# Nanobody side chains at the surface of a DUF4440 protein

The target was a bacterial DUF4440 domain-containing protein: MKYLLTIVMLSCLHVAVAQTKDEAAVGRAVESLRKAMIAADKAELSRLTAEKLSYGHSSGKVEDKAAFIQSLVSGQSDFVTIDLTDQTIAVTGGTAIVRHTLSAKSNDGGKPGTVHLHIMLAWSKEGGQWKLAGRQAVKIPQQ

The starting nanobody, numbered sequentially along its chain: EVQLVESGGGVVQPGGSLRLSCVASRITYRLTRVAWYRQTPGNQRDWLATIVDGGLTMYADSVKGRFTVSRDNAKNTVYLQMNSLRPEDTALYYCRDLNKRYWGQGTLVTVSS

Predicted complex (target, then binder):
């Protein structure tokens, strides 16, 4: 009885420590992605995204990795600011689901705007690095 | 404070050509990622073309094949070559530094017979 409870408690502690390290790494990757999107930093955007990225907009448009990066680099997608709130991170093995509210000032194609979106991100651990594999945005309903 | 300065606008007949230039107001500010826009009265600015530091270019479908964006790094200048101009190309043309989001004041292009 006591030895079984001790083994279970030690195993739970090791899992909790590994989960916390992965959650922190995913949080850093999300922050790096936020900065890279504002800066339209081609090299960082490429480093942070999986080769088979599926990037869904609130309009229903879906971009692959090349289209996502090109849209930002050209200025057709242009985030002036990005504020992320209510963030949650759930890590299961080599997969992480991140949810947050995105509020942004935009200037897409030189056209000022604002967006308020609920975002889901799917991250995959590839070669010891967390890479964005999927993103979907939906519009926040108005009250 | 840095501003971009466009030049080369003017009046041209349909089918004609113009070359616009874009420079920074401060000689020490290096242009890296620059886009061209145009604006007609009562409308927002429309994106036309982008050039990055390494020379990669991107174009809006409305101008692809007629407009060419280029750069001369020695002169720290970005150009927009506009060929086969049409009356609907009449607009105020702006360049913008996309990294710091600096705008120019615009240069007027009028295409009329």
């Amino acid at each position: 009885m006591k030895y079984l409870l001790t083994i279970v408690m030690l195993s739970c502690l090791h899992v909790a420590v590994a989960q916390t390290k992965d959650e922190a790494a995913v949080g850093r990757a999300v922050e790096s992605l936020r900065k890279a999107m504002i800066a339209a930093d081609k090299a960082e955007l490429s480093r942070l995204t999986a080769e088979k990225l599926s990037y869904g907009h609130s309009s229903g448009k879906v971009e692959d990795k090349a289209a996502f990066i090109q849209s930002l680099v050209s200025g057709q997608s242009d985030f002036v600011t990005i504020d992320l709130t209510d963030q949650t991170i759930a890590v299961t093995g080599g997969t992480a689901i991140v949810r947050h509210t995105l509020s942004a000032k935009s200037n897409d194609g030189g056209k000022p705007g604002t967006v308020h979106l609920h975002i889901m991100l799917a991250w995959s651990k590839e070669g010891g690095q967390w890479k964005l594999a999927g993103r979907q945005a939906v519009k926040i309903p108005q009250q | 404070e840095v501003q971009l300065v466009e030049s080369g606008g003017g009046v041209v007949q349909p089918g004609g050509s113009l070359r616009l230039s874009c420079v920074a107001s401060r000689i020490t500010y290096r242009l890296t990622r620059v886009a061209w826009y145009r604006q007609t009265p009562g409308n927002q600015r429309d994106w036309l073309a982008t050039i990055v530091d390494g020379g990669l270019t991107m174009y809006a479908d409305s101008v692809k094949g007629r407009f060419t964006v280029s750069r001369d790094n020695a002169k720290n200048t970005v150009y927009l070559q506009m060929n086969s101009l049409r009356p609907e190309d009449t607009a105020l043309y702006y360049c913008r530094d996309l990294n710091k989001r600096y705008w120019g004041q615009g240069t007027l292009v009028t295409v009329s017979s």

All structures and binding effects described here were predicted by computation, and none was measured in a laboratory.

## CDR2 and the CDR3 arginines

The first round changed Val52 to Leu and Met58 to Leu in the binder's CDR2, and the pair was predicted to impair binding. Val52 had only grazed target Val73, while Met58 had rested against target Gln70, Val73 and Ser74. Leucine, branched and less flexible than methionine, may have fitted that helical surface poorly, but the variant had no reliable pose to check. The starting sequence remained the working design.

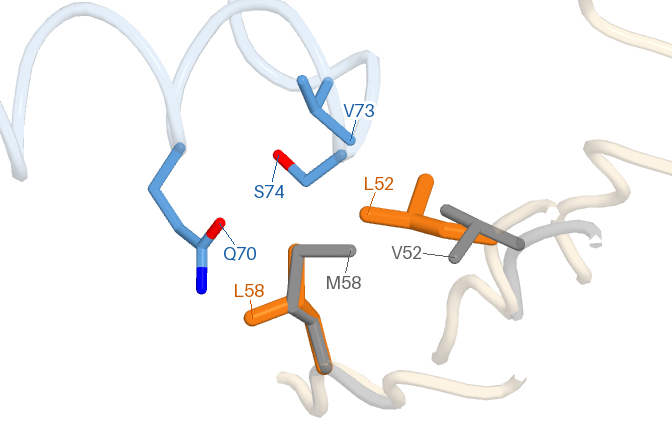
Met58 to Leu and Val52 to Leu near target Gln70, Val73 and Ser74, overlaid on the earlier pose, with old side chains gray, new ones orange and target residues blue. Only one of the repeated predictions is pictured each time, with dashes for its possible hydrogen bonds; the description keeps to bonds found in a majority of the models.

Round two, Arg96 to Tyr and Arg101 to Thr in CDR3, also gave lower predicted affinity. Both arginines had formed salt bridges with target Asp78. Arg96 had additionally hydrogen bonded to target Asn107, while Arg101 had bonded to the backbone of target Phe79 and leaned on Val80. Leaving the aspartate without either positive partner plausibly explained why the model could not place the binder with confidence.

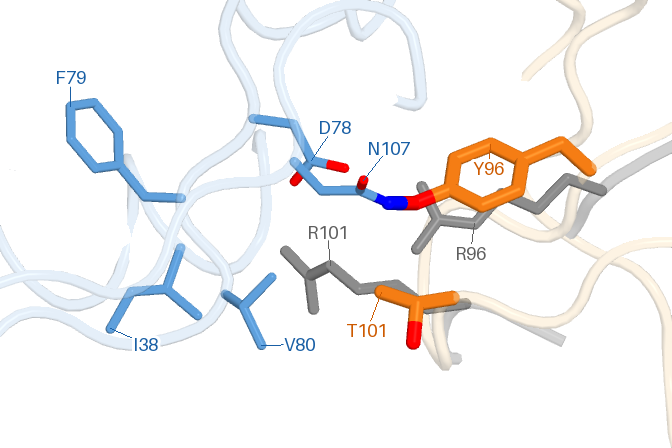
Arg96 to Tyr and Arg101 to Thr beside target Asp78, Phe79, Val80 and Asn107.

In round three, Arg96 to Tyr came with Arg101 to Lys, and predicted affinity was essentially unchanged. Tyr96 kept a hydrogen bond to target Asn107, and Lys101 kept the salt bridge to target Asp78, though not the contacts with Phe79 and Val80. This variant differed from the previous one only at 101, suggesting that a positive charge there mattered, at least alongside Tyr96. The working design was retained.

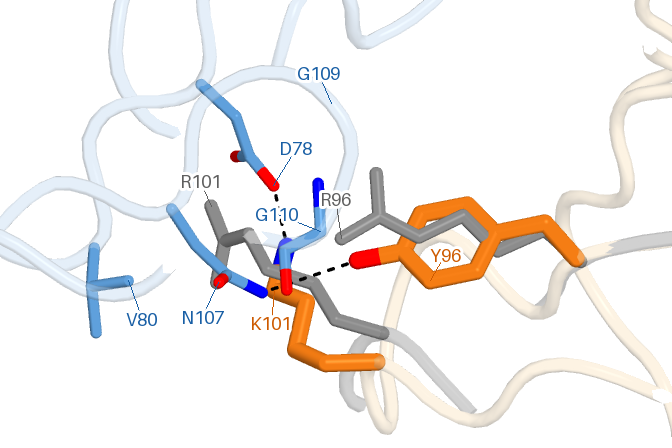
Arg101 to Lys and Arg96 to Tyr near target Asp78, Val80 and Asn107, with the old binder laid onto the new pose.

Round four combined Thr57 to Lys in CDR2 with Arg101 to Lys and was inferior by the score. Thr57 had made no lasting target contact, so lost interactions did not account for any effect there. Lysine at 101 preserved the charge but lacked arginine's broad hydrogen-bonding group, which may have mattered near target Asp78 and Phe79. No dependable pose emerged.

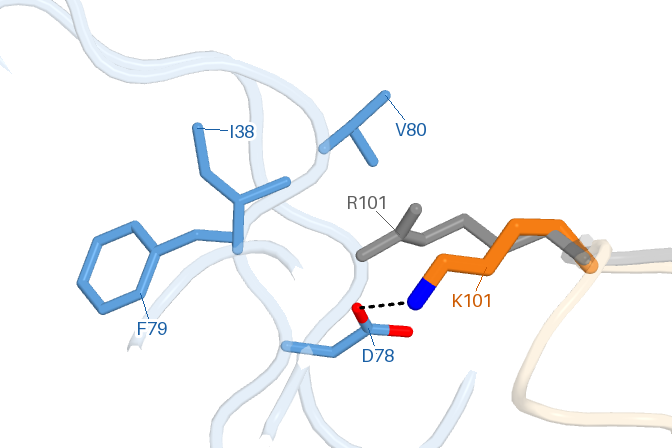
Arg101 to Lys beside target Ile38, Asp78, Phe79 and Val80.

## The surface around target Lys42 and Val73

Val52 to Leu and Leu56 to Glu, both in CDR2, were predicted to improve binding in round five. The longer Leu52 settled against target Val73, which valine had scarcely reached. Leu56 had only brushed target Lys42, whereas Glu56 formed a salt bridge with it. Both changes made chemical sense, although their contributions were not separated. The pair entered the working design.

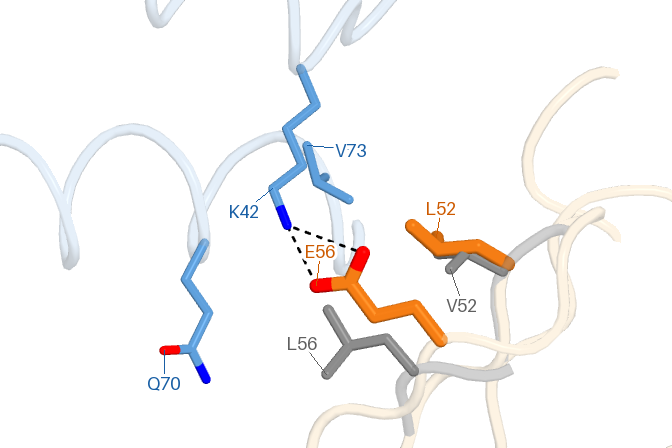
Leu56 to Glu and Val52 to Leu facing target Lys42, Gln70 and Val73.

Round six took Glu56 back to Leu and changed Arg101 to Lys, and predicted affinity fell sharply. Leucine could not supply the salt bridge to target Lys42, and the residue facing target Asp78 was altered at the same time. Disturbing both charged sites may have been what left the binder without a credible pose.

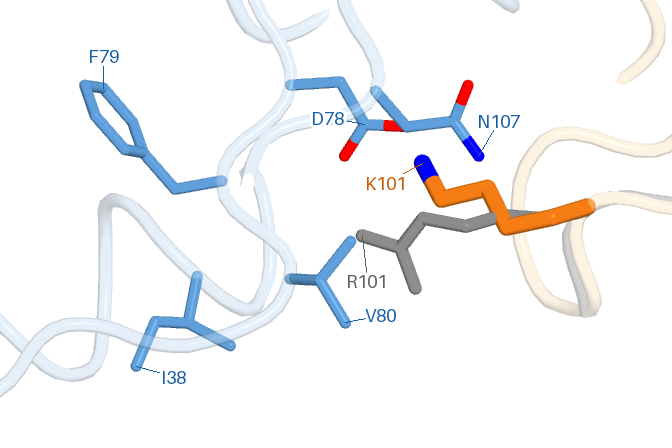
Arg101 to Lys near target Asp78, Phe79 and Val80, superposed on the earlier pose.

## CDR1 and the neighboring loop contacts

With Arg33 to Met in CDR1 and Arg96 to Ser in CDR3, round seven was much less likely to bind, by the model. Arg33 had hydrogen bonded to the backbone of target Val73, something methionine's side chain could not do. Serine was uncharged and probably too short to replace Arg96 at target Asp78 and Asn107. The pose became uncertain, but since Arg96 had been replaceable in round three, suspicion fell more on position 33.

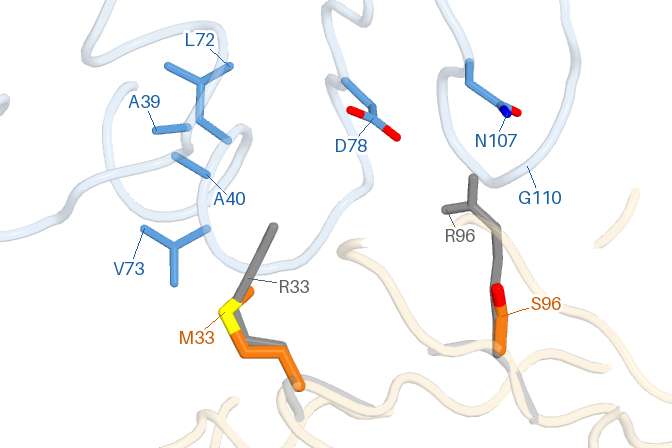
Arg33 to Met and Arg96 to Ser near target Leu72, Val73, Asp78 and Asn107, overlaid on the earlier pose.

Round eight tried Leu52 to Glu with Arg101 to Lys and was far inferior by the score. Leu52 had lain against target Val73, a nonpolar side chain that offered a carboxylate nothing in return for lost water. That mismatch was a reasonable explanation, though no pose was secure and the change opposite target Asp78 could also have contributed.

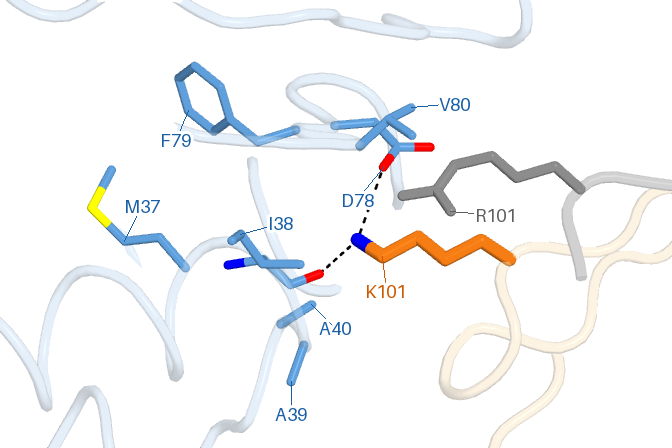
Arg101 to Lys beside target Ile38, Asp78, Phe79 and Val80.

Arg33 to Leu and Tyr59 to Thr, in round nine, were predicted to impair binding severely. Leucine had no side-chain donor for the backbone of target Val73. Tyr59, in CDR2, had not been in steady contact with the target, so any role it played in the loss of a clear pose went unexplained.

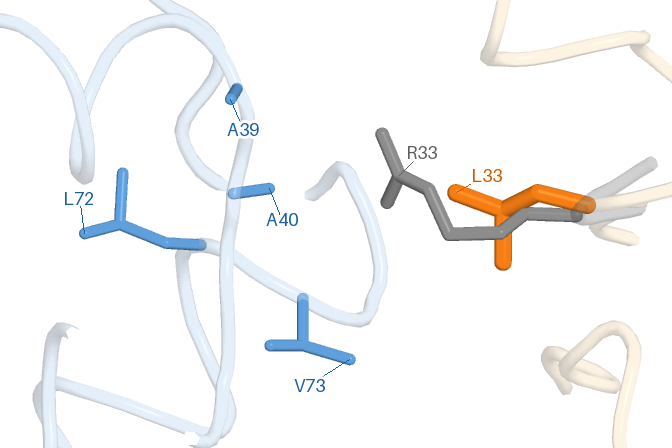
Arg33 to Leu near target Ala39, Ala40, Leu72 and Val73, superposed on the earlier pose.

Round ten paired Arg33 to Phe with Thr50 to Ala in CDR2, and predicted affinity was again much lower. Phenylalanine offered bulk but no equivalent of arginine's bond to target Val73. Thr50 had touched target Ser74 and hydrogen bonded to its backbone; alanine removed the hydroxyl and shrank the contact surface. Either loss could have unsettled the complex, which the model no longer positioned reliably.

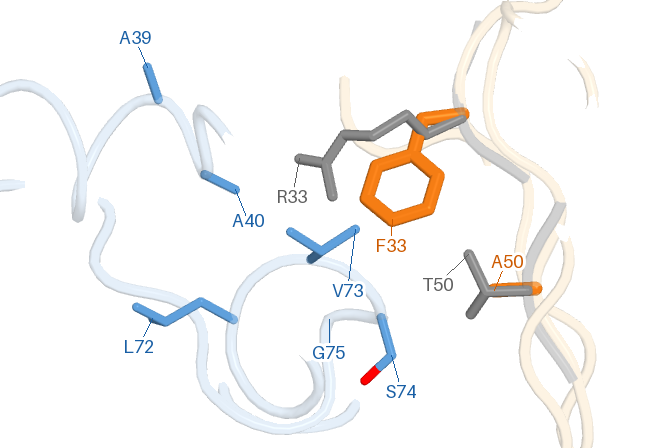
Arg33 to Phe and Thr50 to Ala near target Leu72, Val73 and Ser74, laid onto the earlier pose.

In round eleven, Leu98 to Pro and Arg101 to Lys made binding far less likely, by the model. Leu98 had covered target Gly75, where the absence of a side chain allowed a close approach. Proline had less reach and may have distorted CDR3, which also carried the partner for target Asp78. No trustworthy pose resulted, and the round five sequence remained the working design.

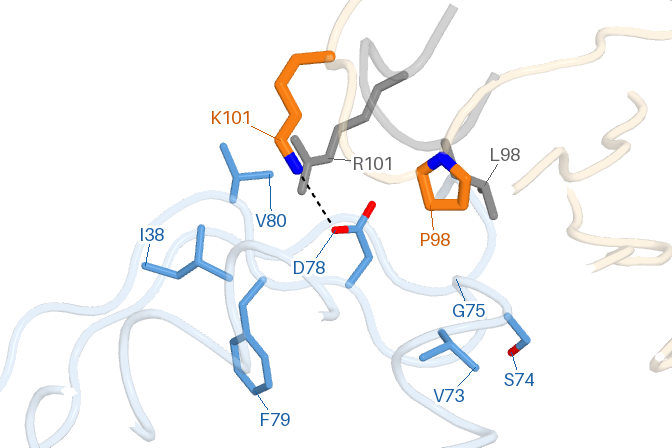
Arg101 to Lys and Leu98 to Pro near target Ser74, Gly75, Asp78 and Phe79.

## The helix end at target Ser74

Round twelve introduced Met58 to Ile and Arg96 to Thr, and predicted affinity was higher. Ile58 lay against the same target residues as methionine had: Gln70, Val73 and Ser74. Thr96 gave up the bonds to target Asp78 and Asn107 and made no steady contact of its own. Elsewhere, the binder's framework Tyr37 gained a hydrogen bond to the backbone of target Gly75, and its Trp103 met target Gly109. A smaller residue at 96 may have let the framework settle closer, although neither substitution was tested alone. Both were carried forward.

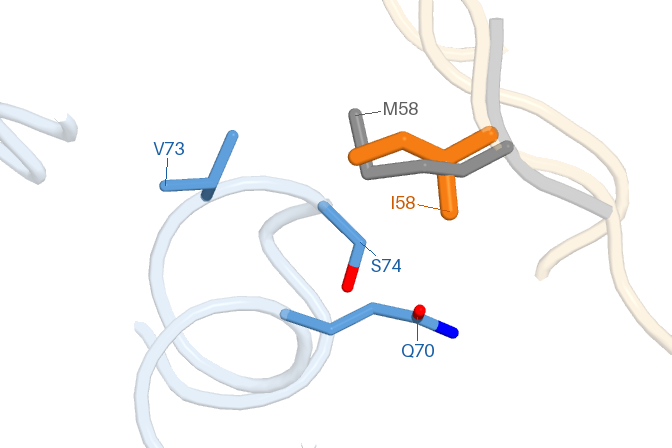
Met58 to Ile against target Gln70, Val73 and Ser74.

Arg33 to Glu with Leu98 to Val, the substitutions of round thirteen, proved greatly inferior by the score. Arg33 had been bonding to the backbone of target Leu72 and Val73. Carbonyl oxygens near the end of a helix tend to welcome a positive donor and repel a carboxylate. Valine also shortened the side chain that had covered target Gly75. The model found no convincing arrangement for this variant.

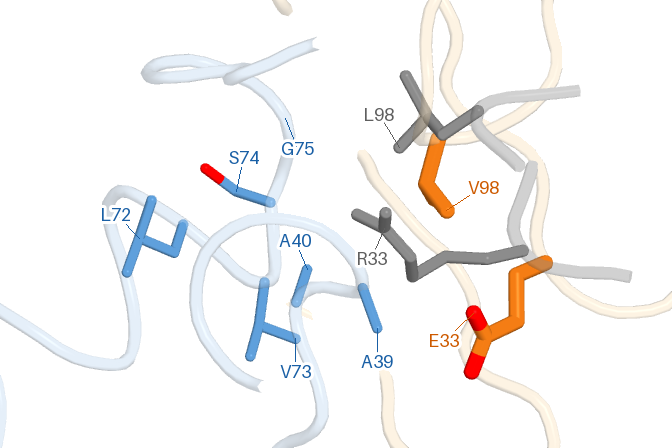
Arg33 to Glu and Leu98 to Val near target Leu72, Val73 and Gly75, overlaid on the earlier pose.

Round fourteen changed Thr50 to Leu and Asn99 to Asp, making the design more likely to bind, by the model. Leu50 gave up threonine's hydrogen bond to target Ser74 but rested against both Ser74 and Val73, and the binder's Leu98 gained contact with Ser74 too. In CDR3, Asn99 had only skimmed target Ala39, and Asp99 had no persistent partner. Better nonpolar coverage seemed the likelier explanation, though an indirect effect of Asp99 remained possible. Both joined the working design.

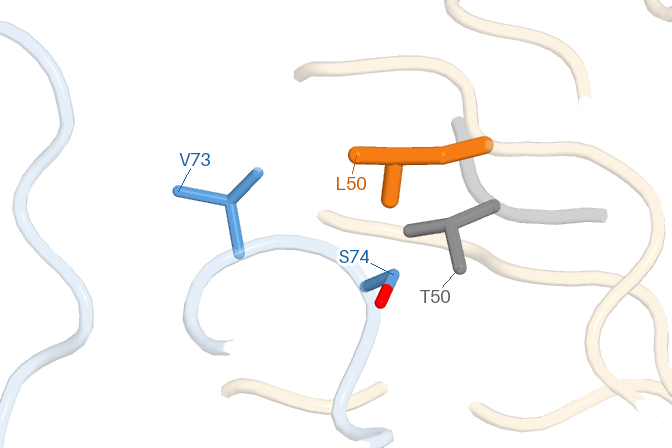
Thr50 to Leu against target Val73 and Ser74.

In round fifteen, Arg33 to Ile and Leu50 to Trp were predicted to impair binding heavily. Isoleucine removed the hydrogen bond to the backbone of target Val73, and tryptophan may have been too large for the space leucine filled over target Val73 and Ser74. With no reliable pose, crowding could not be distinguished from the loss of arginine.

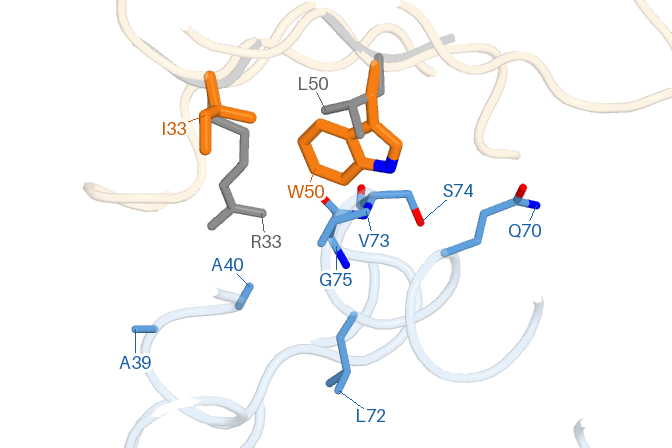
Leu50 to Trp and Arg33 to Ile near target Leu72, Val73 and Ser74, superposed on the earlier pose.

Round sixteen, Ala35 to Gly in CDR1 and Glu56 to Ile, gave far lower predicted affinity. Ala35 had made only glancing contact with target Ser74, and glycine may have loosened the local backbone. Isoleucine, like leucine in round six, could not pair with the charge of target Lys42. The binder's placement became uncertain, and the working design stood.

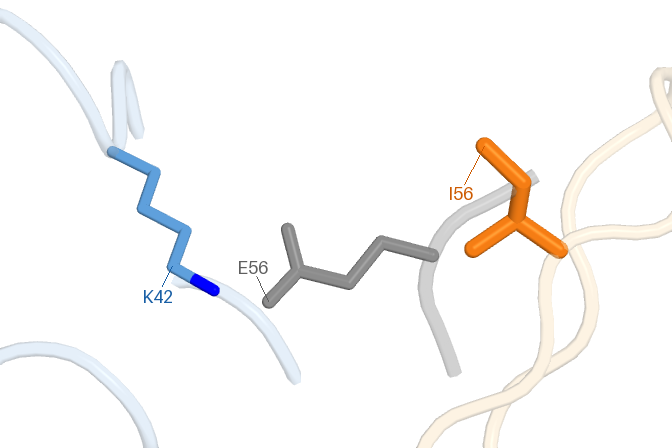
Glu56 to Ile opposite target Lys42.

## What the target wanted from a binder

The best design came from round fourteen and carried Leu50, Leu52, Glu56, Ile58, Thr96 and Asp99. It was far superior to the start by the score, with a confidently modelled interface.

Its sequence was: EVQLVESGGGVVQPGGSLRLSCVASRITYRLTRVAWYRQTPGNQRDWLALILDGGETIYADSVKGRFTVSRDNAKNTVYLQMNSLRPEDTALYYCTDLDKRYWGQGTLVTVSS

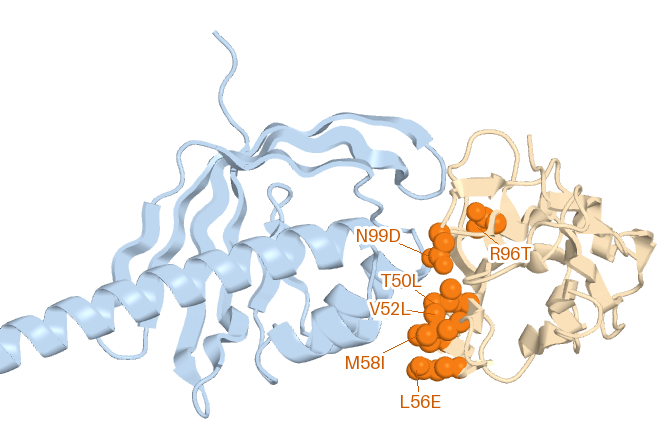
The final complex, with the target pale blue, the binder pale orange and side chains that differ from the start shown as orange spheres.

The predictions favored medium-sized aliphatic side chains over the target's helix end, with Leu50 on target Val73 and Ser74, Ile58 on Gln70, and Leu98 on Ser74 and Gly75. Leu52 was retained, though it was not among the final contacts. The binder's framework aromatics, never varied, completed the surface: Tyr37 bonded to the target backbone from Ser74 to Gln76, Trp47 lay on target Gln70, Ser74 and Gln76, and Trp103 covered target Gly109 and Gly110.

The predictions also favored charged binder residues in particular places: Arg33 for the backbone of target Val73, Glu56 for target Lys42, and Arg101 for target Asp78 and the neighboring Phe79 backbone. Arginine at 96 was dispensable, whereas every variant lacking Arg33 had much lower predicted affinity. Lysine at 101 held level only alongside Tyr96.

The models argued against nonpolar residues at 56, a carboxylate at 33 or 52, alanine or tryptophan at 50, and proline or valine at 98. Because substitutions always came in pairs, these remained cautions drawn from combinations rather than verdicts on single residues.